The target is a phage tail assembly protein from Enterobacterales: MQFTETGTLAYGVQHNGVIHRDFEIRLQTVGDEIEVVAEVGSDIVDANFTVHLLARTLLRLGSIPAEEITPELLKDNLIYEDYTALLKAGRGAKKKLMDMKNGSETTDSTASSSASSDSLKPTSDA

The starting binder is a nanobody: QVQLVESGGGLVQPGGSLRLSCAASRSIVDVNIAGWYRQAPGKERESVASHFLYGLTAYADSVKGRFTISRDNAKNTVYLQMNSLKPEDTAVYYCTTGYLYEPDYSWGQGTQVTVSS

Co-folded model of the target and the binder:
Amino acid sequence: MQFTETGTLAYGVQHNGVIHRDFEIRLQTVGDEIEVVAEVGSDIVDANFTVHLLARTLLRLGSIPAEEITPELLKDNLIYEDYTALLKAGRGAKKKLMDMKNGSETTDSTASSSASSDSLKPTSDA
Amino acid sequence: QVQLVESGGGLVQPGGSLRLSCAASRSIVDVNIAGWYRQAPGKERESVASHFLYGLTAYADSVKGRFTISRDNAKNTVYLQMNSLKPEDTAVYYCTTGYLYEPDYSWGQGTQVTVSS
């Protein structure tokens, strides 16, 4: 999965006395979502769910070692403006995937919505 | 904007069953997240169940094995089947839907469930 967005946080995240602003975030997978549900349970509207997902999908946050980009680090240090910037970046990674599947050079192409079939139509295990 | 309307609440005796419905004002075929929350008088709103687009579900420990969330995209409806109801389940139940990384979740107005003899 190589669909990523990069950006720079307005305030940054402090880690060991250094403020880190540059980031790269990848598109989440079904596996990421399964693991986050296992970690935090059913409270899907709580920002904690989204922060756990962000911690799994941030490929880079400054020079912070990848294993130290944790939900706790983000919860303790991420200012709301920067949180929303990461949300926007996550949406941007998905947009890049949709644009590639569509193959269109125009932004008003509607063919990208047909790719929703990759949502793995729920099985009848309900 | 999706508008959500819950129904199916009511008064039921302990051990009984109810099925809540949450009708959406438009297609939910691509909605990533659907969920049920509840709020008892004097308590914080709490998560009850969630359903992801591809069928992954999660439940609060207090309702596991008794409640089942489901989604019928053809009817634009999210359901909560509640079995073996207890007085502790008495609350207003709210439906919510949303998309990953979108901060604005849609919420219904709620439906009252009362479990008492």
């Amino acid at each position: 999965m190589q669909f990523t967005e990069t950006g720079t946080l307005a305030y940054g995240v402090q880690h060991n006395g250094v403020i880190h602003r540059d980031f790269e975030i990848r598109l989440q997978t079904v596996g990421d979502e399964i693991e986050v549900v296992a970690e935090v349970g059913s409270d899907i509207v709580d920002a904690n769910f989204t922060v756990h997902l962000l911690a799994r999908t941030l490929l880079r946050l400054g020079s912070i070692p990848a294993e130290e980009i944790t939900p706790e680090l983000l919860k303790d240090n991420l200012i709301y403006e920067d949180y929303t910037a990461l949300l926007k970046a996550g949406r941007g990674a998905k947009k890049k995937l949709m644009d590639m599947k569509n193959g269109s050079e125009t932004t008003d192409s509607t063919a990208s919505s047909s790719a929703s079939s990759d949502s793995l139509k729920p099985t009848s295990d309900a | 904007q999706v508008q959500l309307v819950e129904s199916g609440g009511g008064l039921v005796q302990p051990g009984g069953s109810l099925r809540l419905s949450c009708a959406a004002s438009r297609s939910i075929v691509d909605v990533n997240i659907a969920g049920w929350y509840r709020q008892a008088p004097g308590k914080e709103r709490e998560s009850v169940a969630s359903h992801f687009l591809y069928g992954l579900t999660a439940y609060a420990d207090s309702v596991k094995g008794r409640f089942t969330i489901s989604r019928d995209n053809a009817k634009n409806t999210v359901y909560l089947q509640m079995n073996s109801l207890k007085p502790e389940d008495t609350a207003v139940y709210y439906c919510t839907t949303g998309y990953l990384y979108e901060p604005d979740y849609s919420w219904g107005q709620g439906t009252q469930v009362t479990v008492s003899s």

The site combines helices with loops. In the starting model, the binder's CDR2 lies against target Val30, Glu33, Ile34 and Val37, its framework meets the target stretch from Ser42 to Val45, and its CDR3 reaches target Leu53, Leu87 and Arg91. Numbering is sequential along each chain, not by an antibody scheme, and all substitutions are in the binder. Every structure and outcome here comes from a prediction model, not from measurement.

Q: What do F52Y and G55L do in CDR2?

A: Predicted affinity falls sharply. Binder Phe52 sits against target Val37, Ile44 and Phe49, a greasy patch that may not suit an added hydroxyl. Binder Gly55 has no lasting contact, but leucine could restrict the loop's shape. The model cannot place this candidate reliably, so both ideas are inferences.

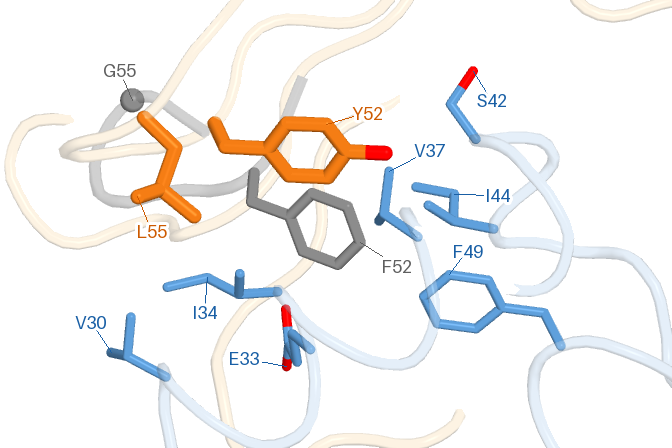
F52Y and G55L near target Glu33, Val37, Ile44 and Phe49, with old side chains gray, new ones orange and target residues blue. Throughout, dashed lines are the polar contacts of just the one model drawn; the text follows the consensus of the predictions, so the two can differ.

Q: What if F52Y is paired with Y54W?

A: The predicted effect is negative, and the binding arrangement is uncertain. Tryptophan enlarges the ring resting on target Val30 and Glu33, but its effect cannot be separated from that of F52Y.

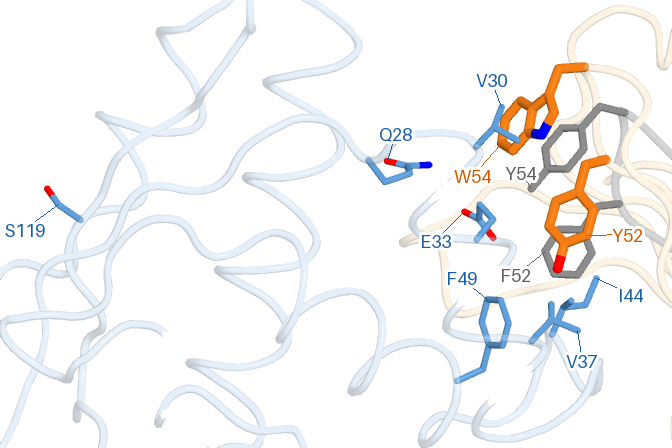
F52Y and Y54W beside target Val30, Glu33, Val37 and Phe49.

Q: How do G35W and Y54M fare?

A: They are predicted to impair binding severely, and no dependable complex emerges. Binder Gly35 only grazes target Ile44, and there may be no room for tryptophan. Methionine removes the aromatic ring next to target Val30 and Glu33.

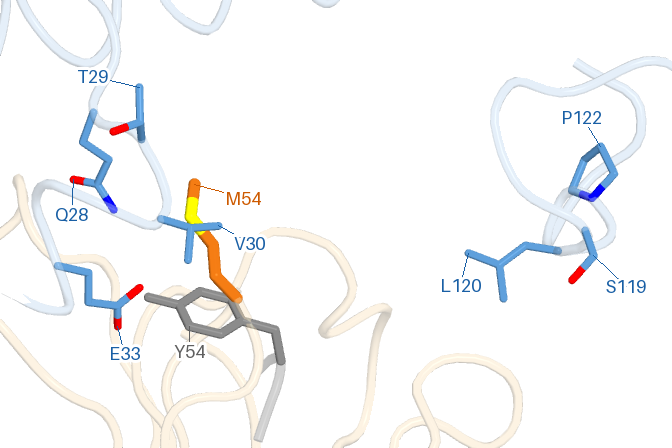
Y54M with target Gln28, Thr29, Val30 and Glu33.

Q: What comes of combining F52Y, A58L and T96I?

A: This candidate is less likely to bind, by the model, and its placement is unclear. Leucine adds bulk where binder Ala58 meets target Ser42, while isoleucine replaces a threonine that just brushes target Val45. The recurring F52Y is a suspect, though untested alone.

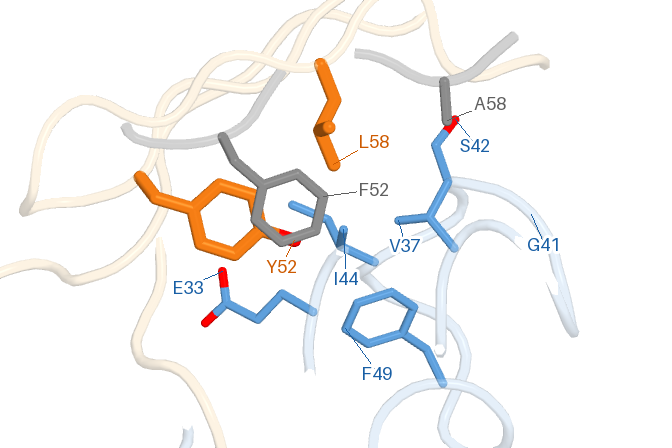
F52Y and A58L near target Val37, Ser42, Ile44 and Phe49.

Q: What about G55I with Y101M?

A: The pair is predicted to be very harmful, leaving no trustworthy pose. Binder Tyr101, in CDR3, lies against target Thr50, Leu53, Leu54, Leu87 and Gly90. Flexible methionine may fill that space poorly, and branched isoleucine may strain CDR2.

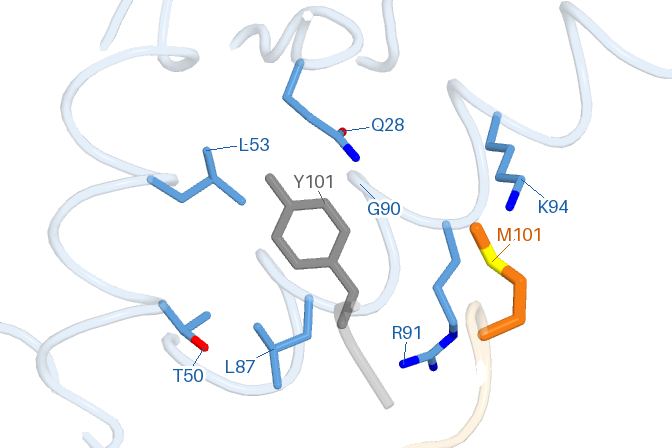
Y101M laid onto the earlier design's pose, among target Thr50, Leu53, Leu87 and Arg91.

Q: How does the design respond to Y54F and Y105K?

A: Predicted affinity rises, and this becomes the working design. Binder Tyr105 touched target Val45 and hydrogen-bonded to the backbone of target Ile44; lysine instead forms a salt bridge with target Asp46. Binder Phe54 keeps target Val30 and Glu33, adds Gln28 and Thr29, and bonds to Glu33 through its backbone.

The pose shifts too. Binder Asp30 pairs with target Lys94 and binder Asn32 bonds to target Gln28, while binder Tyr37 loses hydrogen bonds to target Asp43 and Ile44. Charge pairing plausibly helps, but neither substitution is isolated.

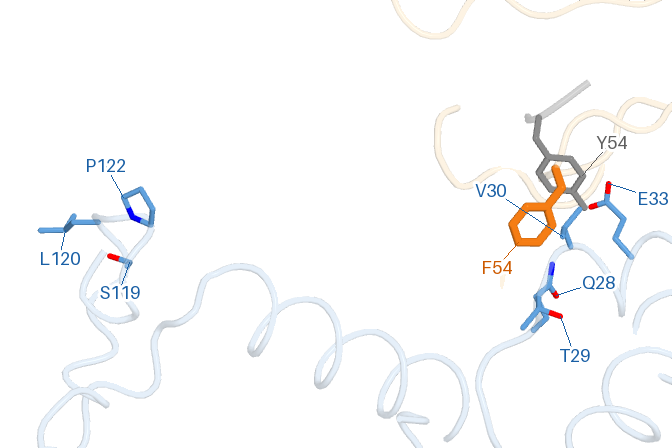
Y54F beside target Gln28, Thr29, Val30 and Glu33.

Q: What follows from L56V, Y59H and P103S?

A: The predicted effect is strongly negative, and the model finds no convincing fit. Binder Leu56 covers target Ile34 and Val37, and binder Pro103 rests on target Thr84 and Leu87. Shorter valine and polar serine may weaken that packing. Binder Tyr59 only skims target Ser42.

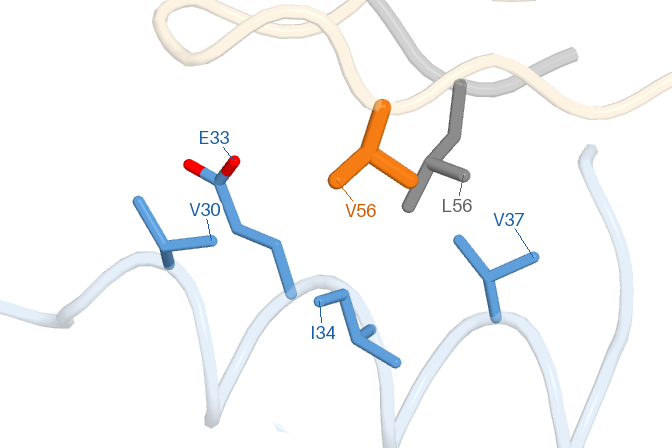
L56V with target Val30, Glu33, Ile34 and Val37.

Q: And F54P with P103D?

A: Binding becomes far less likely, by the model, with no reliable structure to inspect. Proline removes both the ring lying along target Gln28 to Val30 and a backbone NH that may bond to target Glu33. Aspartate would bring charge beside nonpolar target Leu87.

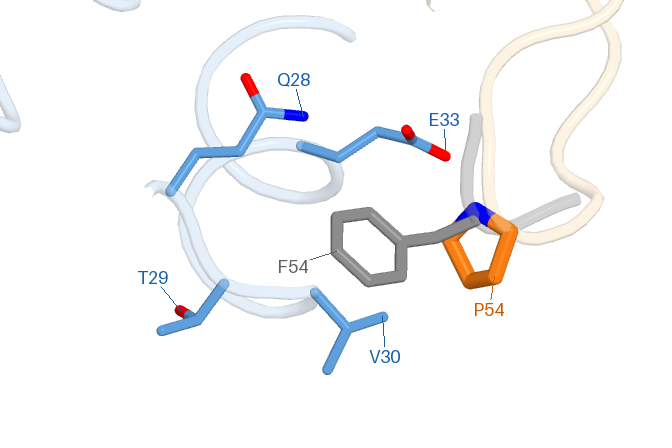
F54P laid onto the earlier design's pose, near target Gln28, Thr29, Val30 and Glu33.

Q: What is the effect of N32Q and L56S?

A: They are predicted to improve binding, and both are carried forward. Binder Ser56 gives up target Ile34 but keeps Val37 and the backbone bond to Glu33, and its hydroxyl now bonds to that glutamate too. Binder Gln32 retains the hydrogen bond to target Gln28 and also reaches Phe49. The pose moves, linking binder Asp61 to target Ser42 and parting binder Asp30 from target Lys94, so the gain may have several sources.

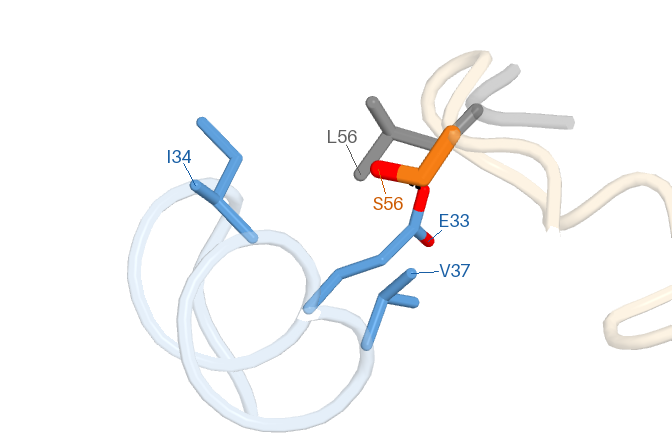
L56S next to target Glu33, Ile34 and Val37.

Q: Where do Y59L and E102K lead?

A: Predicted affinity falls steeply, and the binder has no well-defined position. Binder Tyr59 only brushes target Gly41, Ser42 and Ile44, and binder Glu102 hardly meets target Arg91, so contacts explain little. Lysine near that arginine could be repelled.

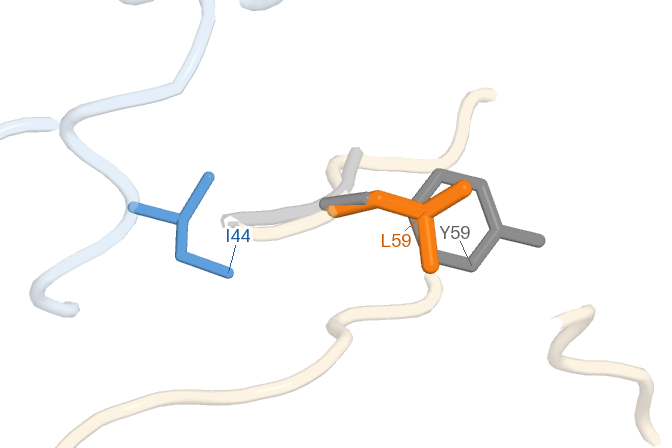
Y59L laid onto the earlier design's pose, beside target Ile44.

Q: What happens with L53I and T57M?

A: They are predicted to be very harmful. Binder Leu53 bonds through its backbone to target Glu33, whereas isoleucine merely grazes Gln28 and Glu33. Methionine loses threonine's faint touch on target Val37. Binder Gln32 and Ile33 also leave target Phe49, suggesting that the disturbance spreads into CDR1.

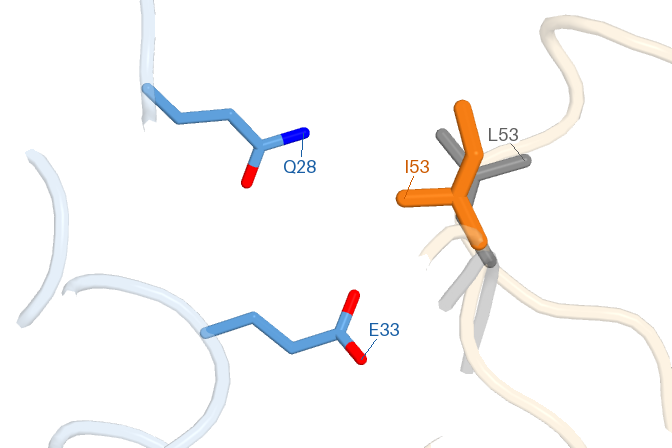
L53I with target Gln28 and Glu33.

Q: How do F54Y, L100Q and Y101F work together?

A: The predicted effect is positive, and all three enter the working design. Binder Gln100 trades leucine's packing against target Gln28 and Leu53 for hydrogen bonds to Gln28 and Lys94, partners well suited to an amide. Binder Phe101 keeps target Gly90 and Arg91 and adds Lys94, leaving Thr50, Leu54 and Leu87. Restored binder Tyr54 makes the same contacts as phenylalanine.

Elsewhere, binder Asp30 regains target Lys94, while binder Gln32 and Asp61 lose their hydrogen bonds. The new contacts around that lysine may explain the gain, but credit belongs to the set.

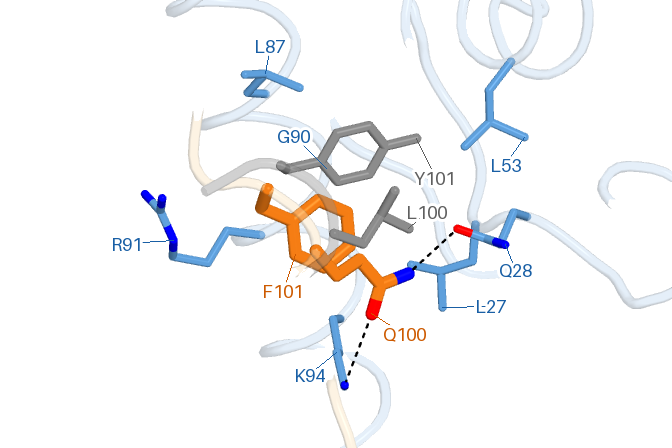
Y101F and L100Q among target Gln28, Leu53, Gly90, Arg91 and Lys94.

Q: What if S56L and F101Y restore two starting residues?

A: Predicted affinity drops a long way. Leucine recovers target Ile34 but loses serine's hydrogen bonds to Glu33, while tyrosine keeps phenylalanine's contacts. Binder Tyr54 also slips off target Gln28, and binder Ala58 off target Ile44. This points toward position 56, although a cost from tyrosine's hydroxyl cannot be excluded.

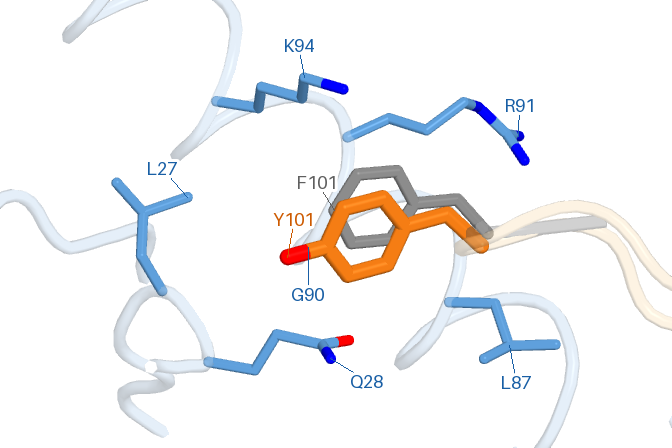
F101Y near target Leu87, Gly90, Arg91 and Lys94.

Q: What do Q32S and F52H bring?

A: They are predicted to impair binding greatly, and the complex is left unresolved. Both replaced residues touch target Phe49. Serine may be too short to reach it, and histidine too polar for the patch it forms with target Val37 and Ile44.

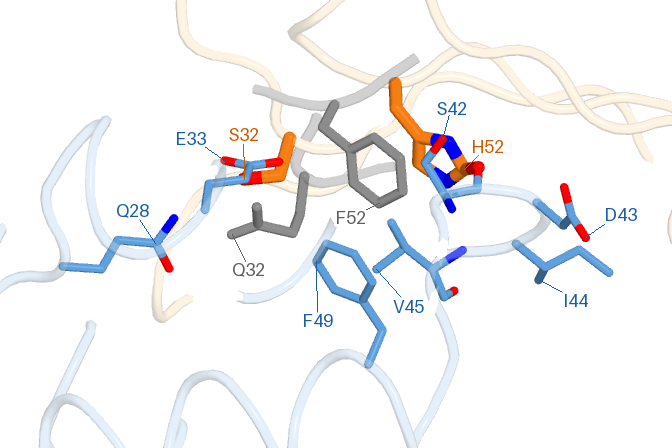
F52H and Q32S with target Gln28, Glu33, Ile44 and Phe49.

Q: How about I33L, Y59P and F101E?

A: This candidate is much less likely to bind, by the model, which cannot settle on a pose. Leucine reshapes a side chain lying against target Asp46 and Phe49, and proline may distort the strand at binder position 59. Glutamate might seem to suit target Arg91 and Lys94, but it sacrifices the ring resting against them.

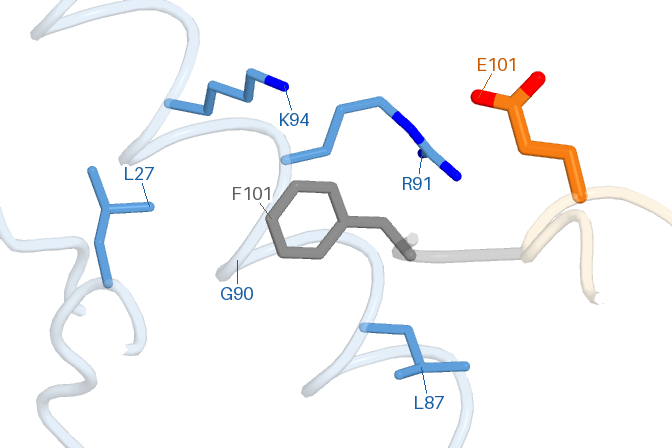
F101E laid onto the earlier design's pose, beside target Gly90, Arg91 and Lys94.

The best design overall carries N32Q, L56S, L100Q, Y101F and Y105K: QVQLVESGGGLVQPGGSLRLSCAASRSIVDVQIAGWYRQAPGKERESVASHFLYGSTAYADSVKGRFTISRDNAKNTVYLQMNSLKPEDTAVYYCTTGYQFEPDKSWGQGTQVTVSS

It is predicted to bind far better than the starting nanobody, and its interface is modelled with confidence.

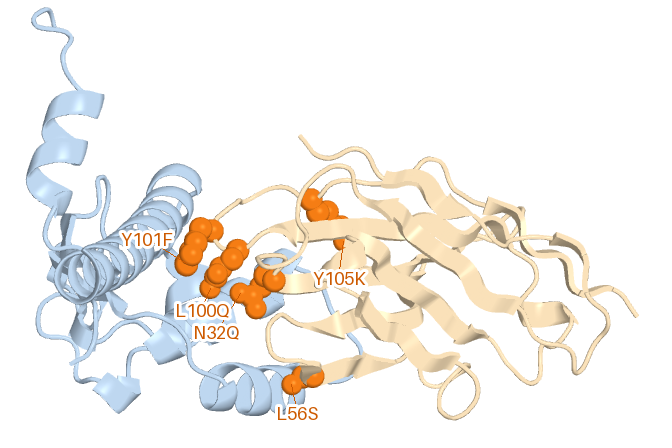
The whole final complex, with the target pale blue, the binder pale orange and side chains that differ from the start as orange spheres.

The predictions favor a binder that surrounds target Glu33 with hydrogen bonds, using the backbone of binder residues 53 to 56 and a small hydroxyl side chain at 56. They favor aromatic rings as well: binder Phe52 on target Val37, Ile44 and Phe49, tyrosine or phenylalanine at 54 along target Gln28 to Val30, and binder Phe101 against target Gly90, Arg91 and Lys94. Binder Gln32 and Ile33 help cover target Phe49, and binder Pro103 meets target Thr84 and Leu87. Polar partners complete the interface, with binder Lys105 facing target Asp46, and binder Asp30 and Gln100 facing target Lys94.

The predictions disfavor candidates with more polar rings at binder position 52, bulk in place of Gly35 or Gly55, nonaromatic residues at 101, or replacements for Tyr59 or Pro103. Since every substitution came with others, these preferences are inferred from combinations.